Biochemist: An arginine stands out on a largely hydrophobic strand of our target, a metallo-beta-lactamase domain-containing protein, just where a 66-residue minibinder is modelled to lie.

The target sequence is: MWSQWLAPDEQHRVPLACRCLLVREEDGRLILLEAGIGAFFAPELKARYGVVEDGHVLLDNLAAAGSSHEDIDVVILSHLHFDHVGGLLAAWDGGPARLLFPNARFVASRSAWQRAKEPHARDRASFIPELITLLENSDRLVLTDGETPDCLPADYRF

The starting binder is: RKLELILLLEPNDGSSDPAVVRFTVDFDEINGASSQEKPVRVNGEDYTVTVETDEDGSSIYITITQ

Predicted structure:
């Protein structure tokens, strides 16, 4: 599996991060790695989570790349903590949470999924229960125990 | 095989200036570790974005420096 990280060259001294990666495969499939924090939070929760973003940065970046969330074929999530998956939800508008990426399969490890469904008491607040329900109901969640799902090229490793 | 890496950059201050950097990686032509870098300008500041692959193409490393 590709691994993505920033070198420890003092990230707090560089005010720019690459939290999501978009891959266009040779056959034209668009694969999104990670989804970031998004903009799903109500205003009172914004301060609680320490969110400084004013909008849905992932959607803005996809548009800058010439795409939209509707063009994504696969989303790969390394884990399901809110700061990696909140971008899957539409920006908060006072109504119920809404799942974006209508044409995508969502790939996660079975262990990460089980952690998100049944979190330990000490990190329960790190997960978004509404998203867990939405992903489950989408019928597009793909869980792996290390095998490469058929929606991805075989050289993707989990 | 060739693929396009499209790096979605996010300012830490939450500004909405979108920033993307594209790299083409040809795994068939990689015969050893490789490194590519490109300049990018975000919010009036210049950065260098570096993409490195290891010798067998199993890992991709992304570094942003100023």
């Amino acid at each position: 599996m590709w691994s993505q990280w920033l070198a420890p060259d003092e990230q707090h001294r560089v005010p720019l991060a690459c939290r999501c990666l978009l891959v266009r495969e040779e056959d034209g499939r668009l694969i999104l790695l990670e989804a970031g924090i998004g903009a799903f939070f109500a205003p009172e929760l914004k301060a609680r989570y320490g969110v400084v973003e004013d909008g849905h940065v992932l959607l803005d970046n996809l548009a800058a790349a010439g795409s939209s969330h509707e063009d994504i074929d696969v989303v790969i999530l390394s884990h399901l903590h809110f700061d990696h998956v909140g971008g899957l939800l539409a920006a908060w508008d006072g109504g119920p949470a809404r799942l974006l990426f209508p044409n995508a399969r969502f790939v996660a490890s079975r262990s990460a999924w089980q952690r998100a469904k049944e979190p330990h008491a000490r990190d329960r607040a790190s997960f978004i229960p509404e998203l867990i329900t939405l992903l489950e109901n989408s019928d597009r969640l793909v869980l792996t125990d290390g095998e490469t799902p058929d929606c991805l090229p075989a050289d993707y490793r989990f | 095989r060739k693929l396009e890496l499209i790096l979605l950059l996010e300012p830490n201050d939450g500004s909405s200036d979108p920033a993307v950097v594209r790299f083409t990686v040809d795994f068939d032509e990689i015969n050893g570790a490789s490194s590519q870098e490109k300049p990018v300008r975000v919010n009036g500041e210049d950065y260098t974005v570096t993409v490195e692959t290891d010798e067998d193409g199993s890992s991709i490393y992304i570094t942003i420096t100023q």

Structural biologist: The binder's first strand pairs with that stretch, backbone to backbone, passing target Arg19. All structures and binding effects here are computed, not measured. Each round is compared with the baseline, the best design so far, and only an improvement is carried forward.

Biochemist: Would you expect L8T, E10Q and N12E to loosen the binder's hold?

Structural biologist: No, they tighten the predicted hold and become the baseline. Binder Thr8 keeps leucine's packing against target Cys20 and Asn61, adding hydrogen bonds to Asn61 and the backbone of Arg19 and Cys20. Binder Gln10 trades a salt bridge with target Arg19 for hydrogen bonds to Arg19 and Asn61, and removes a negative charge near target Glu53. Binder Glu12 loses a bond to the target's Val14 backbone but gains packing on Leu16. The richer polar network may explain the gain, though no mutation is isolated.

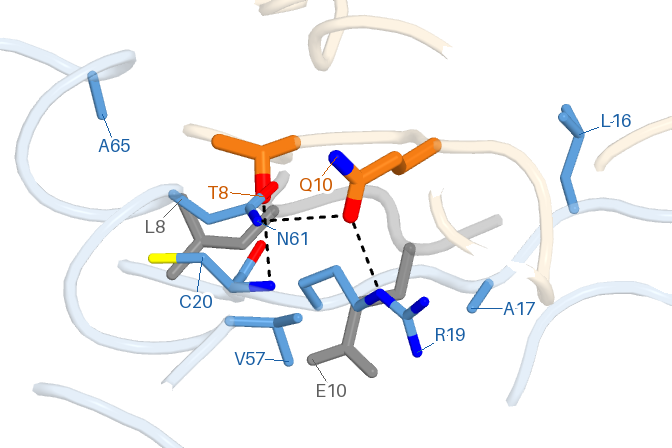
L8T and E10Q near target Arg19, Cys20 and Asn61, with old side chains gray, new ones orange and target residues blue. These views use one predicted model apiece and draw its polar contacts as dashes; only those that persist from model to model count as bonds in the text.

Biochemist: Do L3I, Q10Y and S59M compromise binding relative to the baseline?

Structural biologist: Yes, predicted binding is far worse. Binder Tyr10 rests against target Arg19 without glutamine's hydrogen bonds to Arg19 and Asn61, and its neighbours lose their backbone bonds to Arg19. Binder Ile3 adds packing on target Met1 and Glu25, while Met59 makes no lasting contact. I suspect the lost hydrogen bonds outweigh the extra packing.

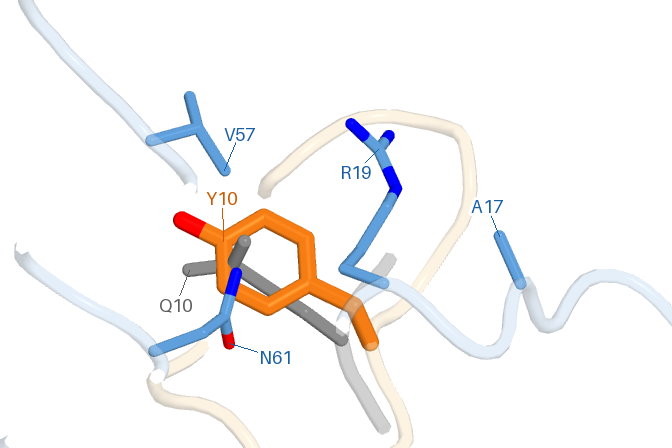
Q10Y beside target Ala17, Arg19, Val57 and Asn61.

Biochemist: Does the variant with P11A, F27L and G57P still hold on as well as before?

Structural biologist: Yes, and it is predicted to hold even better, so it becomes the baseline. The mutated sites don't explain why: binder residue 11 loses its backbone bond to target Arg19, residue 27 leaves target Met1, and Pro57 has no stable contact. The benefit may be indirect, since binder Arg1, Leu5 and Glu12 gain packing on target Pro153, Val23 and Ala17, respectively.

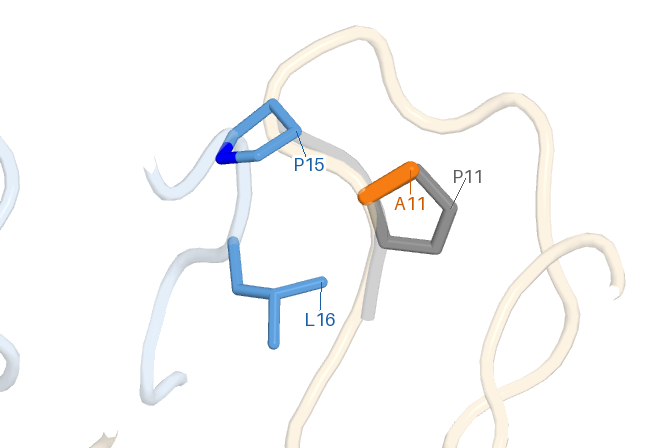
P11A beside target Pro15 and Leu16.

Biochemist: Can you tell me whether L9V, I60V and Y61Q damage the interface?

Structural biologist: Predicted binding holds about level, so the baseline stays. Binder residue 9 remains hydrophobic, moving its packing from target Cys18 to Leu16. The shorter binder Val60 loses target Met1, and Gln61 gives up tyrosine's glancing contact with target Gln4 and Leu6. These peripheral contacts seem to matter little.

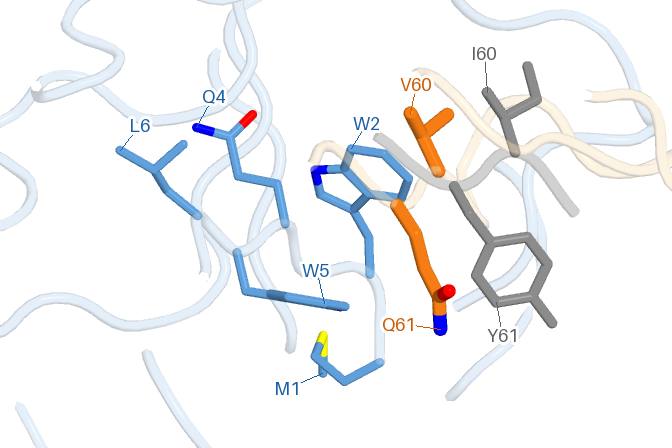
I60V and Y61Q near target Met1, Trp2, Gln4 and Leu6.

Biochemist: True or false: a variant with I6V, P18Q and I60E would outperform the baseline.

Structural biologist: False, it is predicted to underperform badly. Binder Val6 keeps its backbone pairing with target Leu22, but its side chain moves from there to Ala65. Binder Gln18 replaces proline's packing on target Asn61 and Ala64 with a hydrogen bond to Asn61, and Glu60 puts a charge where isoleucine lay against target Met1. Meanwhile, binder Thr8 loses its side-chain bonds to target Cys20 and Asn61, a plausible part of the cost.

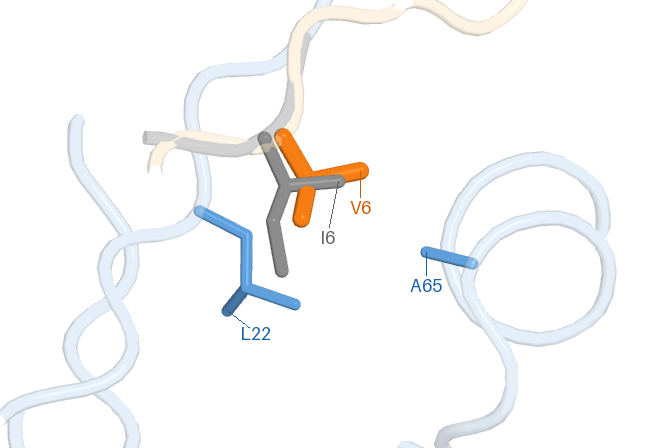
I6V beside target Leu22 and Ala65.

Biochemist: Would you expect L3I, T8N and Q10E to loosen the hold?

Structural biologist: Yes, the modelled hold loosens. Binder Ile3 packs as leucine does. Binder Asn8 bonds to the backbone of target Asn61, but lacks threonine's side-chain bond to the Cys20 backbone. Binder Glu10 regains the salt bridge with target Arg19 and loses its bond to Asn61. Charge pairing apparently cannot make up for the disturbed neutral network.

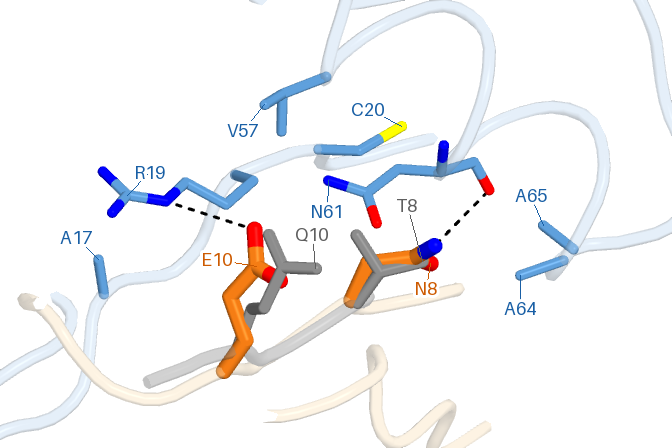
T8N and Q10E near target Arg19, Cys20 and Asn61.

Biochemist: Do I6V, E12D and Y61S compromise binding?

Structural biologist: No, the prediction roughly matches the baseline, which stays. This time binder Val6 remains against target Leu22, so valine itself can be tolerated. Binder Asp12 keeps glutamate's contacts with target Pro15 and Leu16, and swaps packing on Ala17 for a bond to its backbone. Binder Ser61, like the tyrosine, only grazes the target.

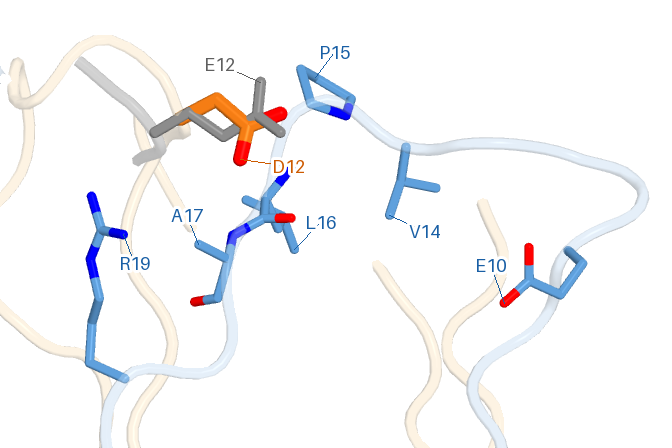
E12D beside target Pro15, Leu16 and Ala17.

Biochemist: With Q10L, E12S and R22P, does the binder hold on as well as before?

Structural biologist: No, it is predicted to hold far less well. Binder Leu10 can lie against target Arg19, but its side chain cannot hydrogen-bond. Binder Pro22 loses arginine's bond to the target's Ala65 backbone, and proline generally suits strands poorly. Binder Ser12 bonds to the backbone of target Pro15 and Leu16 but packs less. With binder Thr8 also losing its side-chain bonds, the polar centre again looks disrupted.

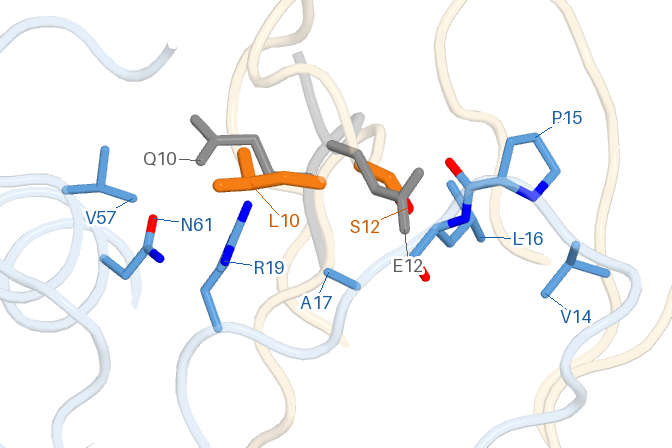
E12S and Q10L near target Pro15, Leu16, Arg19 and Asn61.

Biochemist: Can you tell me whether L9E, Q10E and Y47I damage the interface?

Structural biologist: Yes, predicted binding suffers greatly. The variant cannot be placed reliably, so its contacts are unknown. In the baseline, binder Leu9 covers target Cys18, Gln10 bonds to target Arg19 and Asn61, and Tyr47 spans target Val14, Pro15 and Leu16. Putting charge on a hydrophobic contact, altering the polar network and removing the ring could each contribute.

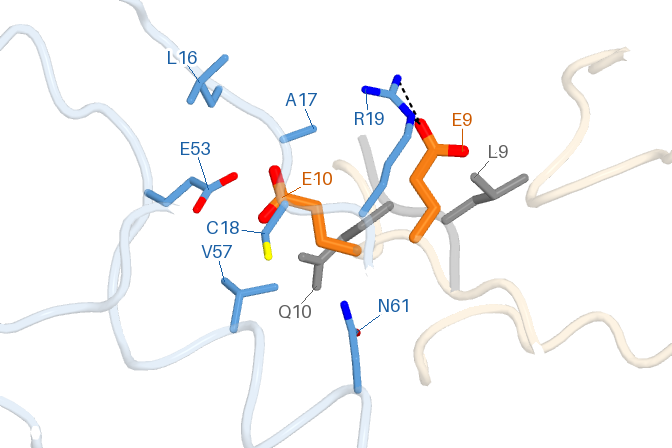
Q10E and L9E with target Cys18, Arg19, Glu53 and Asn61.

Biochemist: True or false: L7I, D13H and I64V would beat the baseline.

Structural biologist: False, the two about tie in predicted binding, and the baseline stands. Binder Ile7 only brushes target Cys18 and Leu21, where leucine packs properly, so that contact seems to have some slack. Binder residue 13 skims target Val52, and residue 64 skims target Val14 and Leu16, both before and after.

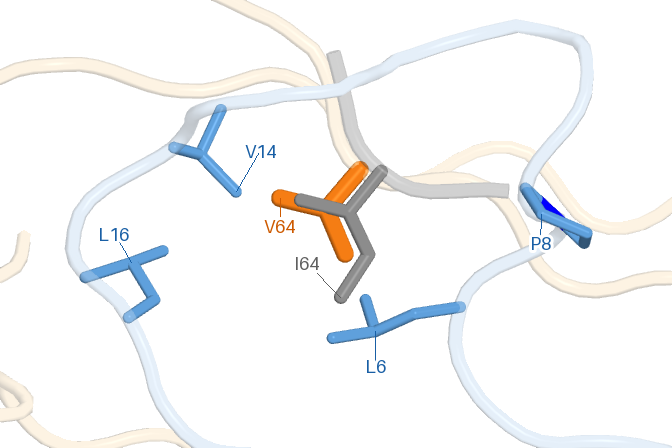
I64V near target Leu6, Pro8, Val14 and Leu16.

Biochemist: Would you expect R1A, E12F and Y47I to loosen the hold?

Structural biologist: Yes, the computed hold loosens sharply. Binder Ala1 cannot make arginine's salt bridges to target Glu25 and Asp155. Binder Ile47 retains target Leu16 but misses Val14 and Pro15, which the broader tyrosine reaches. Binder Phe12 exchanges packing on target Leu16 and Ala17 for Val52. The whole binder shifts, perhaps because contacts at both ends of its first strand change together.

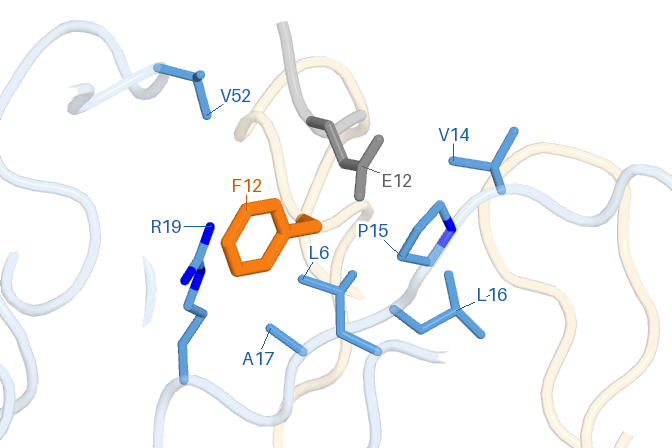
E12F near target Pro15, Leu16, Ala17 and Val52.

Biochemist: Do R1I, E4Q and Y61F compromise binding?

Structural biologist: Yes, severely in the prediction, and no trustworthy arrangement emerges. In the baseline, binder Glu4 pairs with target Arg24 through its backbone, which glutamine could also do, and binder Tyr61 has tolerated other replacements. That makes the loss of binder Arg1, with its salt bridges, my main suspect, though the round doesn't isolate it.

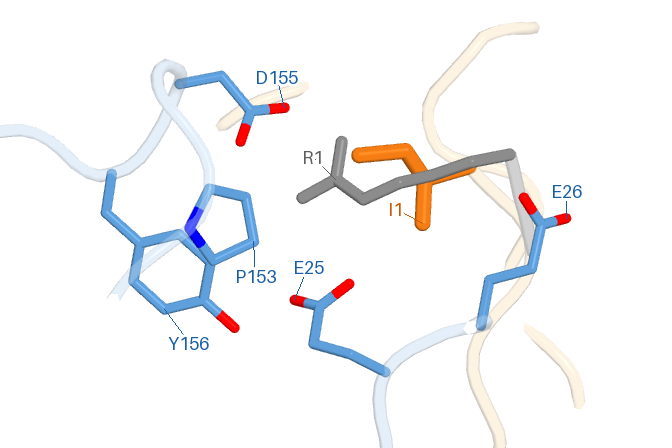
R1I, laid onto the earlier design's pose, near target Glu25, Pro153 and Asp155.

Biochemist: Does the variant with E4D, Q10T and V20M hold on as well as the baseline?

Structural biologist: No, its predicted hold is far weaker. Binder Asp4 keeps the backbone pairing with target Arg24, and Met20 covers target Ala64 and Ala65 as valine does. Binder Thr10 still bonds to target Arg19 but no longer to Asn61, perhaps for lack of reach. Binder Thr8 also loses its side-chain bond to target Cys20, and binder Arg1 and Leu7 shed some packing, so the cost may be shared.

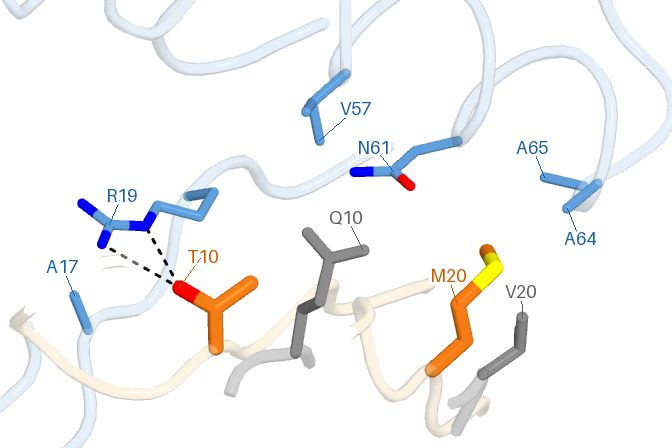
Q10T and V20M near target Arg19, Asn61, Ala64 and Ala65.

Biochemist: Can you tell me whether Q10N, E12L and L27A damage the interface?

Structural biologist: Binding is expected to stay about the same, leaving the baseline in place. Binder Asn10 loses the hydrogen bond to target Arg19 but keeps the one to Asn61, suggesting that Asn61 is the more important partner. Binder Leu12 preserves glutamate's backbone pairing with target Pro15 and its packing from Pro15 to Ala17, so charge seems dispensable there. Binder Ala27 gives up only a faint touch on target Asp155.

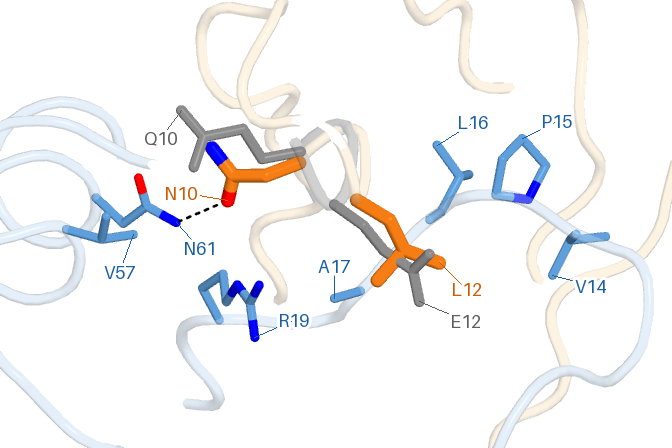
E12L and Q10N near target Pro15, Ala17, Arg19 and Asn61.

Biochemist: True or false: L3I, I30A and S59R would outperform the baseline.

Structural biologist: True, predicted binding improves, and this becomes the baseline. Binder Ile3 sits on target Val23 and Glu25 just as leucine does, while neither Ala30 nor Arg59 has a persistent contact, so the mutated side chains offer no direct explanation. Nearby, binder Pro57 and Ser58 now pack against target Asp155 and Arg157, respectively, which may reflect a better-placed loop.

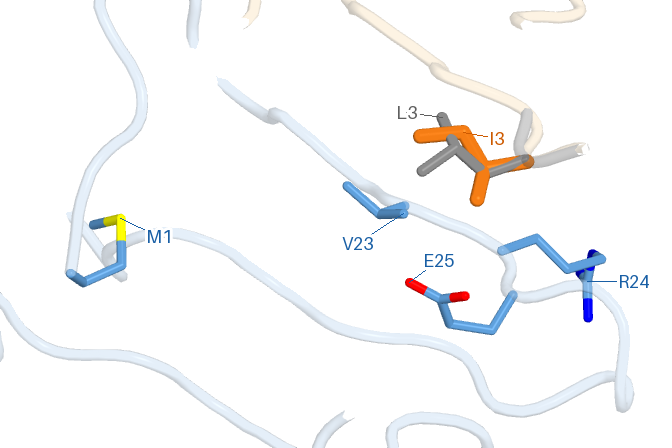
L3I beside target Val23, Arg24 and Glu25.

Biochemist: Would you expect R1G, L5G and V42L to loosen the hold?

Structural biologist: Yes, the predicted hold is much looser. Binder Gly1 forfeits the salt bridges to target Glu25 and Asp155 and the packing on Pro153. Binder Leu5 has little target contact to lose, but glycine may destabilize its strand. Binder Leu42 keeps valine's contact with target Leu16. Farther along the first strand, binder Gln10 loses its bond to target Asn61, which may add to the damage.

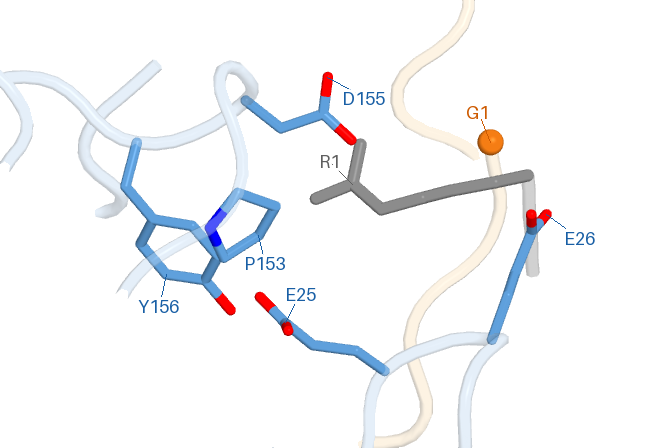
R1G near target Glu25, Glu26, Pro153 and Asp155.

Biochemist: Which design comes out best overall?

Structural biologist: The one from round fifteen, carrying L3I, L8T, E10Q, P11A, N12E, F27L, I30A, G57P and S59R. It is predicted to bind far better than the start, with a confidently modelled interface.

Its sequence is: RKIELILTLQAEDGSSDPAVVRFTVDLDEANGASSQEKPVRVNGEDYTVTVETDEDPSRIYITITQ

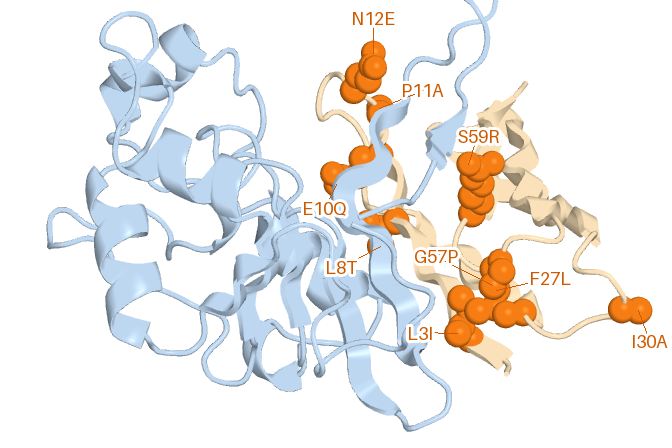
The whole final complex, with the target pale blue, the binder pale orange and side chains that differ from the start as orange spheres.

Biochemist: So what does this target want from a binder?

Structural biologist: The predictions favor a strand paired along the target from Pro15 to Arg24, with a neutral polar centre: threonine at binder position 8, bonding to target Cys20 and Asn61, and glutamine or asparagine at 10, also reaching Asn61. They favor arginine at position 1, bridging target Glu25 and Asp155; every variant lacking it fares far worse.

Around these, they favor hydrophobic packing: binder Ile3 on target Val23, Ile6 on target Leu22, Leu7 and Leu9 near target Cys18, Pro18 and Val20 on the target helix around Ala64, and a broad Tyr47 across target Val14 to Leu16. Binder positions 12 and 61 accept more variety.

They argue against removing binder Arg1, replacing the amide at 10 with other chemistry, shrinking Tyr47, putting acids at 9 or 60, or introducing glycine or proline into the contacting strands. Because the mutations come in groups, each of these preferences remains an inference.